# Interface edits in a minibinder against ribosomal protein bL17

The target is the large ribosomal subunit protein bL17.

Target sequence: MRHRIAHRKLNMPVSHRKALLKSLACSLFINKRIKTSLARAKEAQKIIERIITISKKDDTASRRLAFSYLQSKEAVKALYSEELNPVRERNGGYTRIVKIGPRKGDGAEMAVLELVF

Starting minibinder sequence: GEEDEDDPNYAKYVMEFLKEIGDAVGIDDADDLLKYFLKKAKESKGKKRKRYASYLRDLYIIVLLFYDDVDDLDVDEEEVEEFLDEVEKE

Structure prediction before any mutation:
């Protein structure tokens, strides 16, 4: 029990999550799959699956909260579209990461992050 | 669904409202307020139950999406999600 120190204050955090994660999430919902580094895919996967869980209840508050994070009308429309119904109806496992090997140049391990239909 | 006016500050306004509730009951920590809303919703019936469940849901979503280091929430994510689903089906 954590009553000695207030660790999570009741304020919107001043520092936001990286703009990259927001951009990756938007791209995933719009395009259904994205190519990025393995590290970025794993990081984005967590937030993306939370957004999908939230979207299971389609109401005004849910859409407004999703927009506050994604800040993309197109991404929110795609998230709540009938096309994504098979993804939302799953009990977890909404996405998968497929490793595709190192990229040229810096050799970063690359992956595809995609929705599971 | 209906298209609503998009506002990038919506989550901020919701959190400001929830903070006012926290202030009124002497809670300034998000984990404690999540527990408070969960308890109040479970203890309540009718409109009050739905109201506290709505507060719980909004705070839960905002914490999961906007806060850092949320893997160690005091509330059990499965318990919260199952409870909210239960209230929705009522």
């Amino acid at each position: 029990m954590r009553h000695r120190i207030a660790h999570r204050k009741l304020n919107m955090p001043v520092s936001h999550r990286k703009a990259l994660l927001k951009s990756l999430a938007c791209s995933l919902f719009i395009n259904k799959r994205i190519k990025t580094s393995l590290a970025r895919a794993k990081e984005a996967q967590k937030i993306i699956e939370r957004i999908i869980t939230i979207s299971k209840k389609d109401d005004t508050a849910s859409r407004r909260l999703a927009f506050s994070y994604l800040q993309s009308k197109e991404a929110v429309k795609a998230l709540y579209s009938e096309e994504l119904n098979p993804v939302r109806e799953r009990n977890g496992g909404y996405t998968r990461i497929v490793k595709i090997g190192p990229r040229k140049g810096d050799g970063a391990e690359m992956a595809v992050l995609e929705l599971v239909f | 669904g209906e298209e609503d006016e998009d506002d990038p500050n919506y989550a901020k306004y919701v959190m400001e409202f929830l903070k006012e509730i926290g202030d009124a009951v002497g809670i300034d920590d998000a984990d404690d307020l999540l527990k408070y809303f969960l308890k109040k919703a479970k203890e309540s019936k009718g409109k009050k139950r739905k109201r506290y469940a709505s507060y719980l849901r909004d705070l839960y979503i905002i914490v999961l999406l906007f806060y850092d280091d949320v893997d160690d929430l005091d509330v059990d994510e499965e318990e919260v999600e199952e409870f909210l689903d239960e209230v929705e089906k009522e």

All structures and binding outcomes described here are computed predictions, and none has been measured.

## The target's N-terminal loop and the binder's periphery

If p.Met15Asp were made in the starting binder, which serves as the first working design, binding would probably be severely compromised. Met15, in the binder's first helix, rests against target Leu10 and Met12, whereas the aspartate variant cannot be placed on the target with confidence. A short, charged side chain is presumably costly to bury in this hydrophobic patch. The edit is discarded.

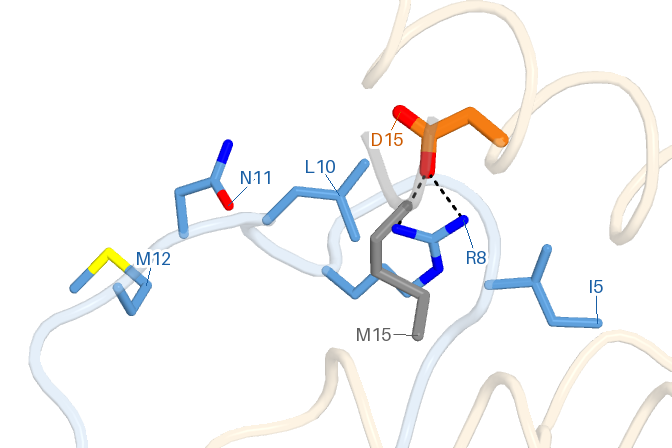
The p.Met15Asp site, with the old side chain in gray, the new one in orange and target residues, including Leu10 and Met12, in blue. Each close-up shows one of several predicted models, with close polar atoms joined by dashes; the description keeps to bonds found in a majority of the models.

If the binder undergoes p.Gly1Asn, its complex with the target is expected to form about as readily. Neither residue makes a lasting target contact from the tip of the chain, and the working design keeps its glycine.

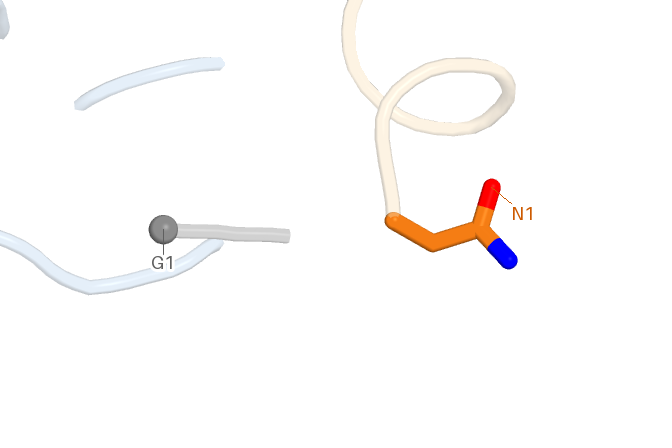
The p.Gly1Asn site, with the old binder laid onto the new pose and no target residue near enough to draw.

After p.Leu84Thr, the binder is predicted to hold the target about as tightly as the working design does. Leucine, in the fourth helix, has no steady target partner, and threonine only grazes target Lys57. Elsewhere, binder Asp29 and Asp32 gain salt bridges to target Arg4, but Asp29 loses its hydrogen bond to the target's His7 backbone, and binder Glu88 nears the like-charged target Asp59. The edit is not adopted.

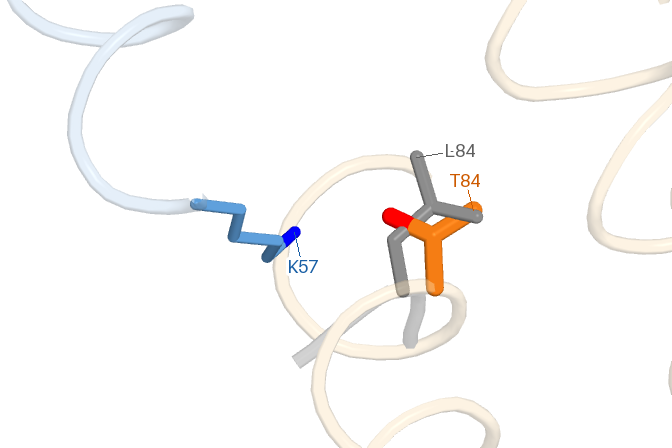
The p.Leu84Thr site beside target Lys57.

If p.Asp29Ala is introduced, the predicted verdict for binding is severe impairment. The binder's loop aspartate hydrogen-bonds to the backbone of target His7, and with alanine no reliable pose emerges. The carboxylate may help position neighbouring binder Ala30, whose backbone pairs with that of target Arg8. Asp29 stays.

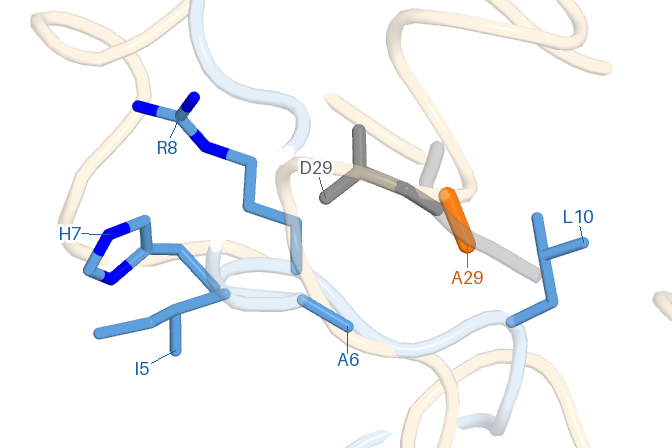
The p.Asp29Ala variant laid onto the earlier pose, near target His7, Arg8 and Leu10.

When p.Ala11Ser + p.Asp69Ser is introduced into the working design, modelled binding is weakened. Binder Ser11 keeps alanine's backbone hydrogen bond to target Ser68 and adds one through its hydroxyl, but binder Ser69 loses aspartate's backbone bond to target Arg8. Contacts with target His7, Asn11 and Met12 also lapse, although binder Asp4 gains a salt bridge to target Lys73. A looser hold on the target's loop may outweigh the gains, but neither edit can be blamed individually. Both are dropped.

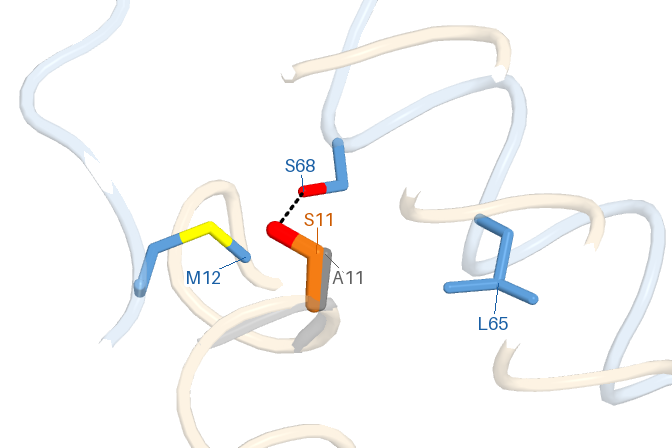
The p.Ala11Ser site with target Met12, Leu65 and Ser68.

If p.Glu3Gln were made, binding would probably be unaffected. Both side chains merely brush target Lys73, so the charge appears to contribute little. Binder Asp29 exchanges its bond to the target's His7 backbone for contacts with that histidine's side chain and with target Arg4. The working design is unchanged.

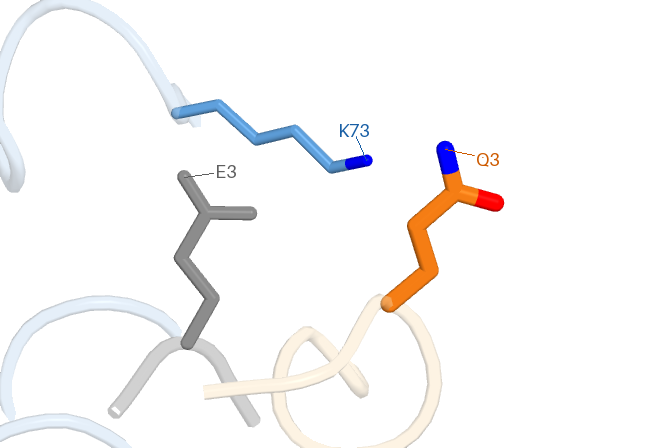
The p.Glu3Gln site near target Lys73, with the old binder laid onto the new pose.

If the binder undergoes p.Asp74Lys, the complex is predicted to form about as readily. Neither residue engages the target steadily from this loop, which may explain why charge reversal is tolerated. A new hydrogen bond from the backbone of binder Phe66 to target Lys18 brings no evident benefit, and the edit is left out.

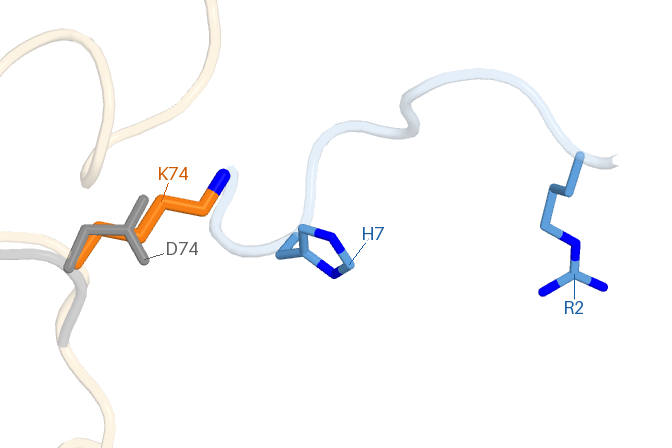
The p.Asp74Lys site with target Arg2 and His7.

## Ring side chains in the binder's loops

After p.Leu59Val + p.Tyr67Thr, the binder is expected to hold the target far more loosely than the working design does. Binder Leu59 hardly reaches target Leu10, whereas binder Tyr67 lies against target Arg8 and Pro13 and hydrogen-bonds to the backbone of Lys9 and Asn11. The variant has no dependable pose. Loss of the ring is the likelier cause, though valine could also unsettle the third helix. Neither edit is kept.

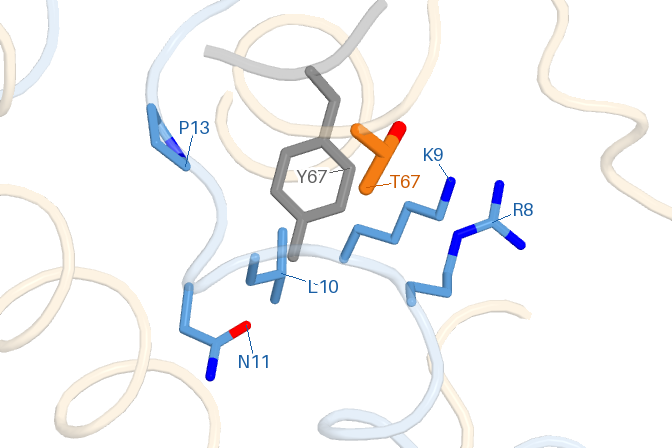
The p.Tyr67Thr site with target Arg8, Lys9, Asn11 and Pro13.

If p.Pro8Ala is introduced, the computed verdict is impaired binding. Binder Pro8 sits against target Phe67 and Gln71, and its backbone hydrogen-bonds to target Ser68, while alanine only skims these residues. Binder Asp7 replaces Asp6 against Phe67, and binder Asp4 gains a salt bridge to target Lys73, without making up the loss. Proline plausibly supplies both a packing surface and loop rigidity, and it is retained.

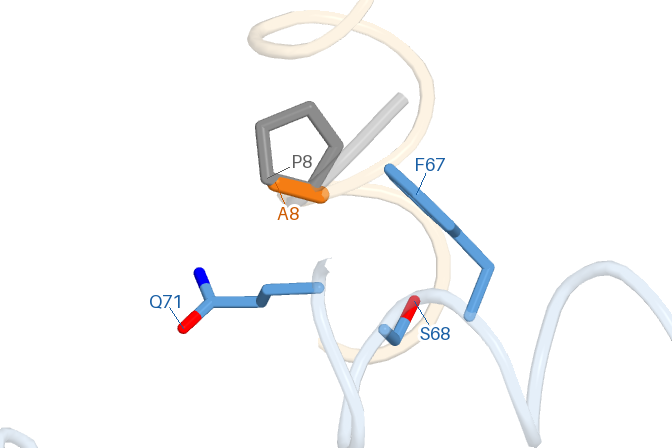
The p.Pro8Ala site with target Phe67, Ser68 and Gln71.

When p.Tyr67Phe is introduced, predicted binding is left essentially unchanged. Phenylalanine preserves the packing against target Arg8 and Pro13 while giving up the hydrogen bonds to the target backbone. This suggests that the ring matters more than its hydroxyl, perhaps because water can satisfy the same backbone groups. The working design keeps tyrosine.

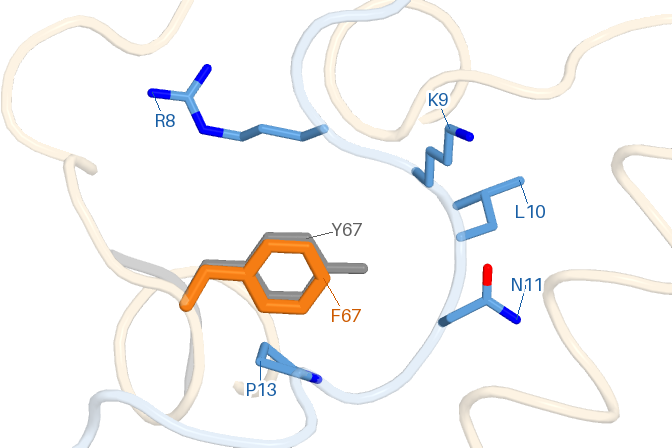
The p.Tyr67Phe site with target Arg8, Lys9, Asn11 and Pro13.

## The target's helical face

If p.Asp6Tyr + p.Leu64Met were made, binding would probably be improved. Binder Asp6 touches only target Phe67, whereas tyrosine extends across target Arg63, Arg64, Phe67, Lys73 and Val76. An aromatic ring suits such a surface, since arginine and lysine offer long hydrocarbon stems beneath their charges. In the binder's third helix, Met64 maintains leucine's packing against target Arg50 and adds a backbone hydrogen bond to it. This comparison cannot divide the credit, and both edits enter the working design.

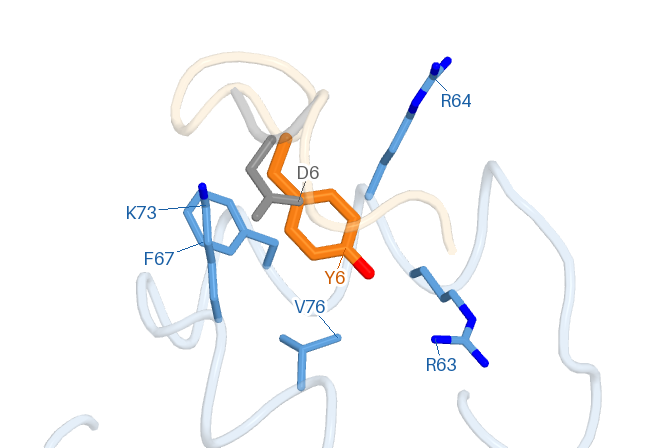
The p.Asp6Tyr site with target Arg63, Arg64, Phe67, Lys73 and Val76.

If this binder undergoes the reversion p.Tyr6Asp, the complex is expected to form less readily. Aspartate still meets target Phe67 and Lys73 but loses Arg63, Arg64 and Val76. Because binder Met64 remains, the design isolates a contribution from tyrosine, whose broad packing appears more useful than a negative charge even among basic residues. Tyr6 is retained.

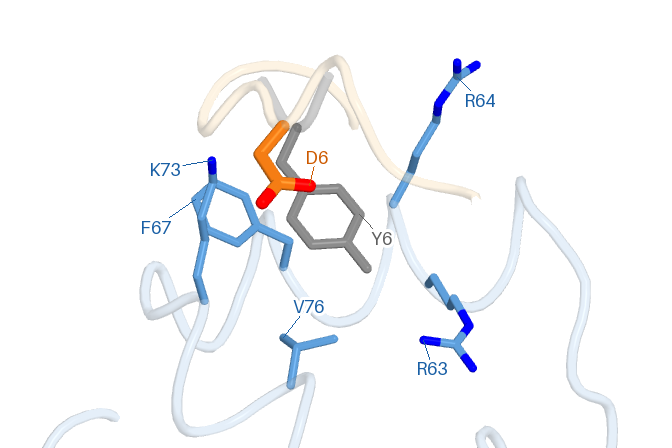
The p.Tyr6Asp site with target Arg63, Arg64, Phe67, Lys73 and Val76.

After p.Asp58Lys, the binder is predicted to hold the target more tightly than the working design does. Aspartate, in the third helix, grazes target Leu65, and lysine only grazes Leu65 and Ala61, so direct contacts do not explain the gain. The backbone of binder Asp7 picks up a hydrogen bond to target Ser68, which may point to an indirect effect. Lys58 is carried forward.

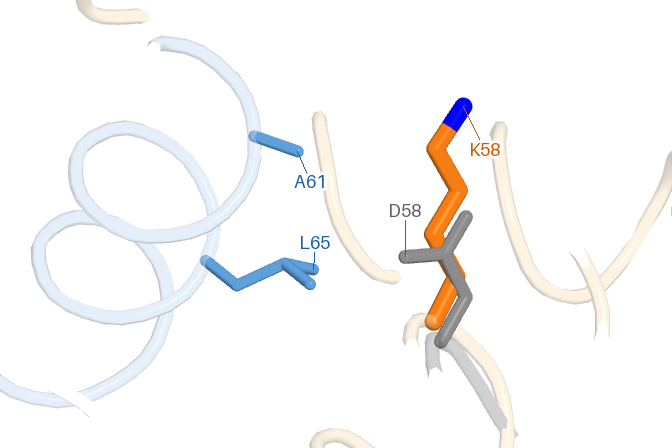
The p.Asp58Lys site with target Ala61 and Leu65.

## Acidic residues in the binder's loops

If p.Asp72Asn is introduced, the predicted verdict for binding is no appreciable change. The binder's salt bridge to target Arg8 becomes a hydrogen bond, so a neutral polar partner seems sufficient here. The working design keeps Asp72.

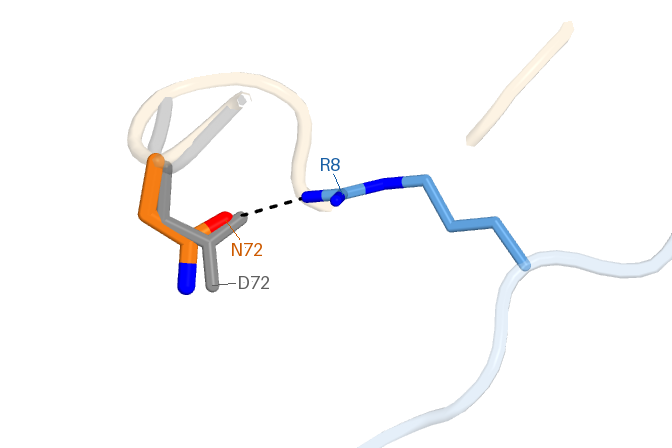
The p.Asp72Asn site beside target Arg8.

When p.Glu5Ile is introduced, modelled binding is greatly weakened. Binder Glu5 makes only glancing contact with target Thr60 and Arg64, yet the isoleucine variant cannot be positioned reliably. Such light contacts do not account for so large a loss, although attraction to nearby target arginines or the shape of the binder's loop may be involved. The edit is rejected.

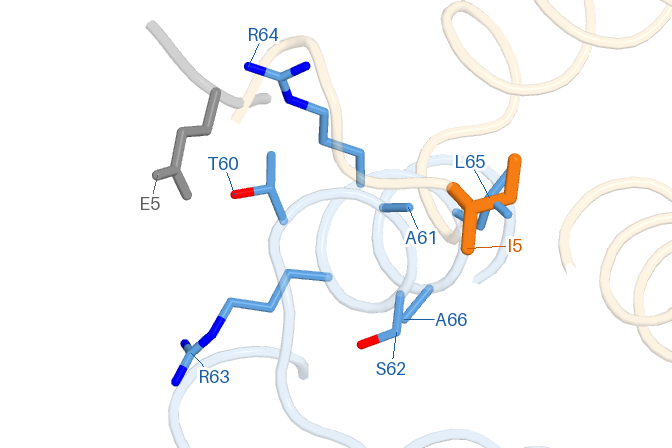
The p.Glu5Ile variant laid onto the earlier pose, near target Thr60, Arg63 and Arg64.

## The binder's third and fourth helices and N-terminal loop

If p.Tyr60Met + p.Met64Leu were made, binding would probably stay much the same. Binder position 60 has no steady target contact with either residue. At position 64, leucine still lies against target Arg50 but lacks the backbone hydrogen bond. Unless the edits offset each other, methionine offers little over leucine there. Neither edit is adopted.

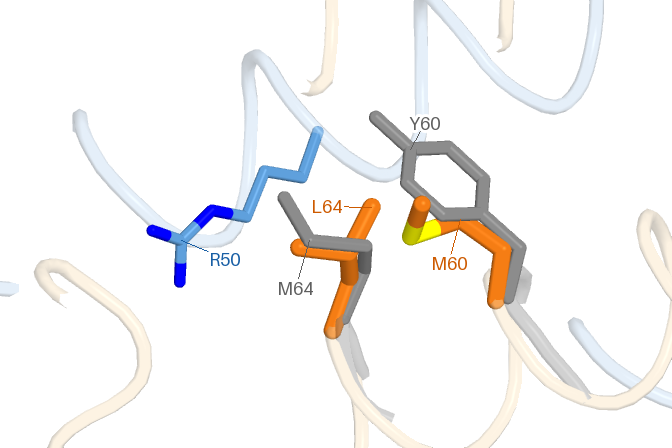
The p.Tyr60Met + p.Met64Leu sites with target Arg50.

If the binder undergoes p.Pro8Trp + p.Phe66Val, the complex is predicted to form far less readily. Binder Pro8 rests on target Phe67, while binder Phe66 nestles among target Met12, Ser68 and Tyr69 and bonds through its backbone to target Lys18. No trustworthy pose is found for the variant. Tryptophan may crowd one site and valine underfill the other, but their effects cannot be separated. Both are discarded.

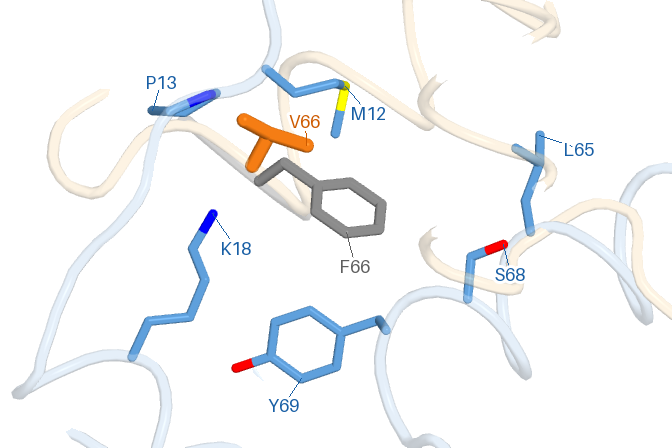
The p.Phe66Val site, with the variant laid onto the earlier pose, near target Met12, Ser68 and Tyr69.

After p.Leu84Thr, now made alongside Tyr6, Lys58 and Met64, the binder is expected to hold the target more tightly than the working design does. Threonine again only brushes target Lys57, where leucine had no steady contact. This time binder Lys58 settles against target Ala61, and binder Val70 against target Arg50. Since the same edit is neutral in the starting binder, the benefit appears indirect and dependent on the surrounding sequence. Thr84 joins the working design.

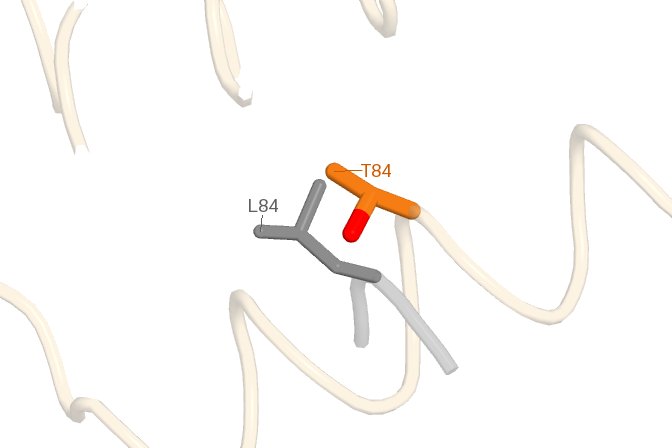
The p.Leu84Thr site, with no target residue near enough to draw.

If p.Glu2Asp is introduced, the computed verdict for binding is essentially no change. The shorter side chain loses the salt bridge from binder Glu2 to target Arg63 and finds no other steady partner. An ion pair so near the chain end is probably exposed to water and worth little. The edit is not kept.

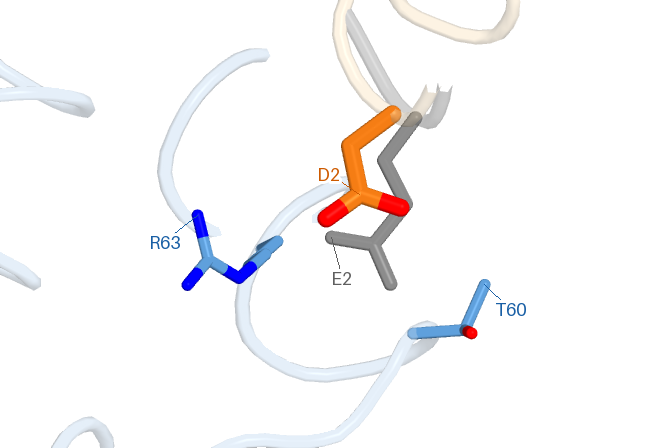
The p.Glu2Asp site with target Thr60 and Arg63.

## The interface as a whole

The best design carries p.Asp6Tyr + p.Asp58Lys + p.Leu64Met + p.Leu84Thr. It is predicted to bind far better than the starting binder, and its interface is modelled with confidence.

Final minibinder sequence: GEEDEYDPNYAKYVMEFLKEIGDAVGIDDADDLLKYFLKKAKESKGKKRKRYASYLRKLYIIVMLFYDDVDDLDVDEEEVEEFTDEVEKE

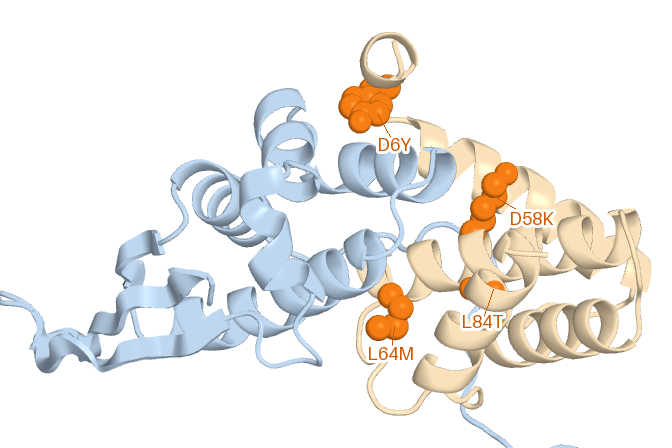
The whole final complex, with the target in pale blue, the binder in pale orange and side chains that differ from the start as orange spheres.

The predictions favor a binder that grips both the target's N-terminal loop and its helical face. Along the loop, they favor hydrophobic Met15 against target Leu10 and Met12, a hydrogen-bonding Asp29 beside target His7, and either tyrosine or phenylalanine at binder position 67 against target Arg8 and Pro13. On the helical face, they favor a broad aromatic ring at binder position 6 and proline at position 8, both meeting target Phe67. Binder Ile61, Ile62, Leu65 and Phe66 supply hydrophobic packing, though none is tested alone, and either methionine or leucine appears to serve at position 64. Binder Lys58 and, in this setting, Thr84 are preferred for reasons their direct contacts leave unclear.

The edits to avoid in the binder are aspartate at position 6 or 15, alanine at position 8 or 29, and isoleucine in place of Glu5. The pairs that remove the ring at position 66 or 67 are also disfavored, as is the serine pair at positions 11 and 69. Although the target is rich in basic residues, the binder's charges at positions 3, 72 and 74 and its salt bridge from position 2 can each be given up with little predicted effect. The predictions therefore favor well-fitted packing and specifically placed acidic residues over negative charge in general.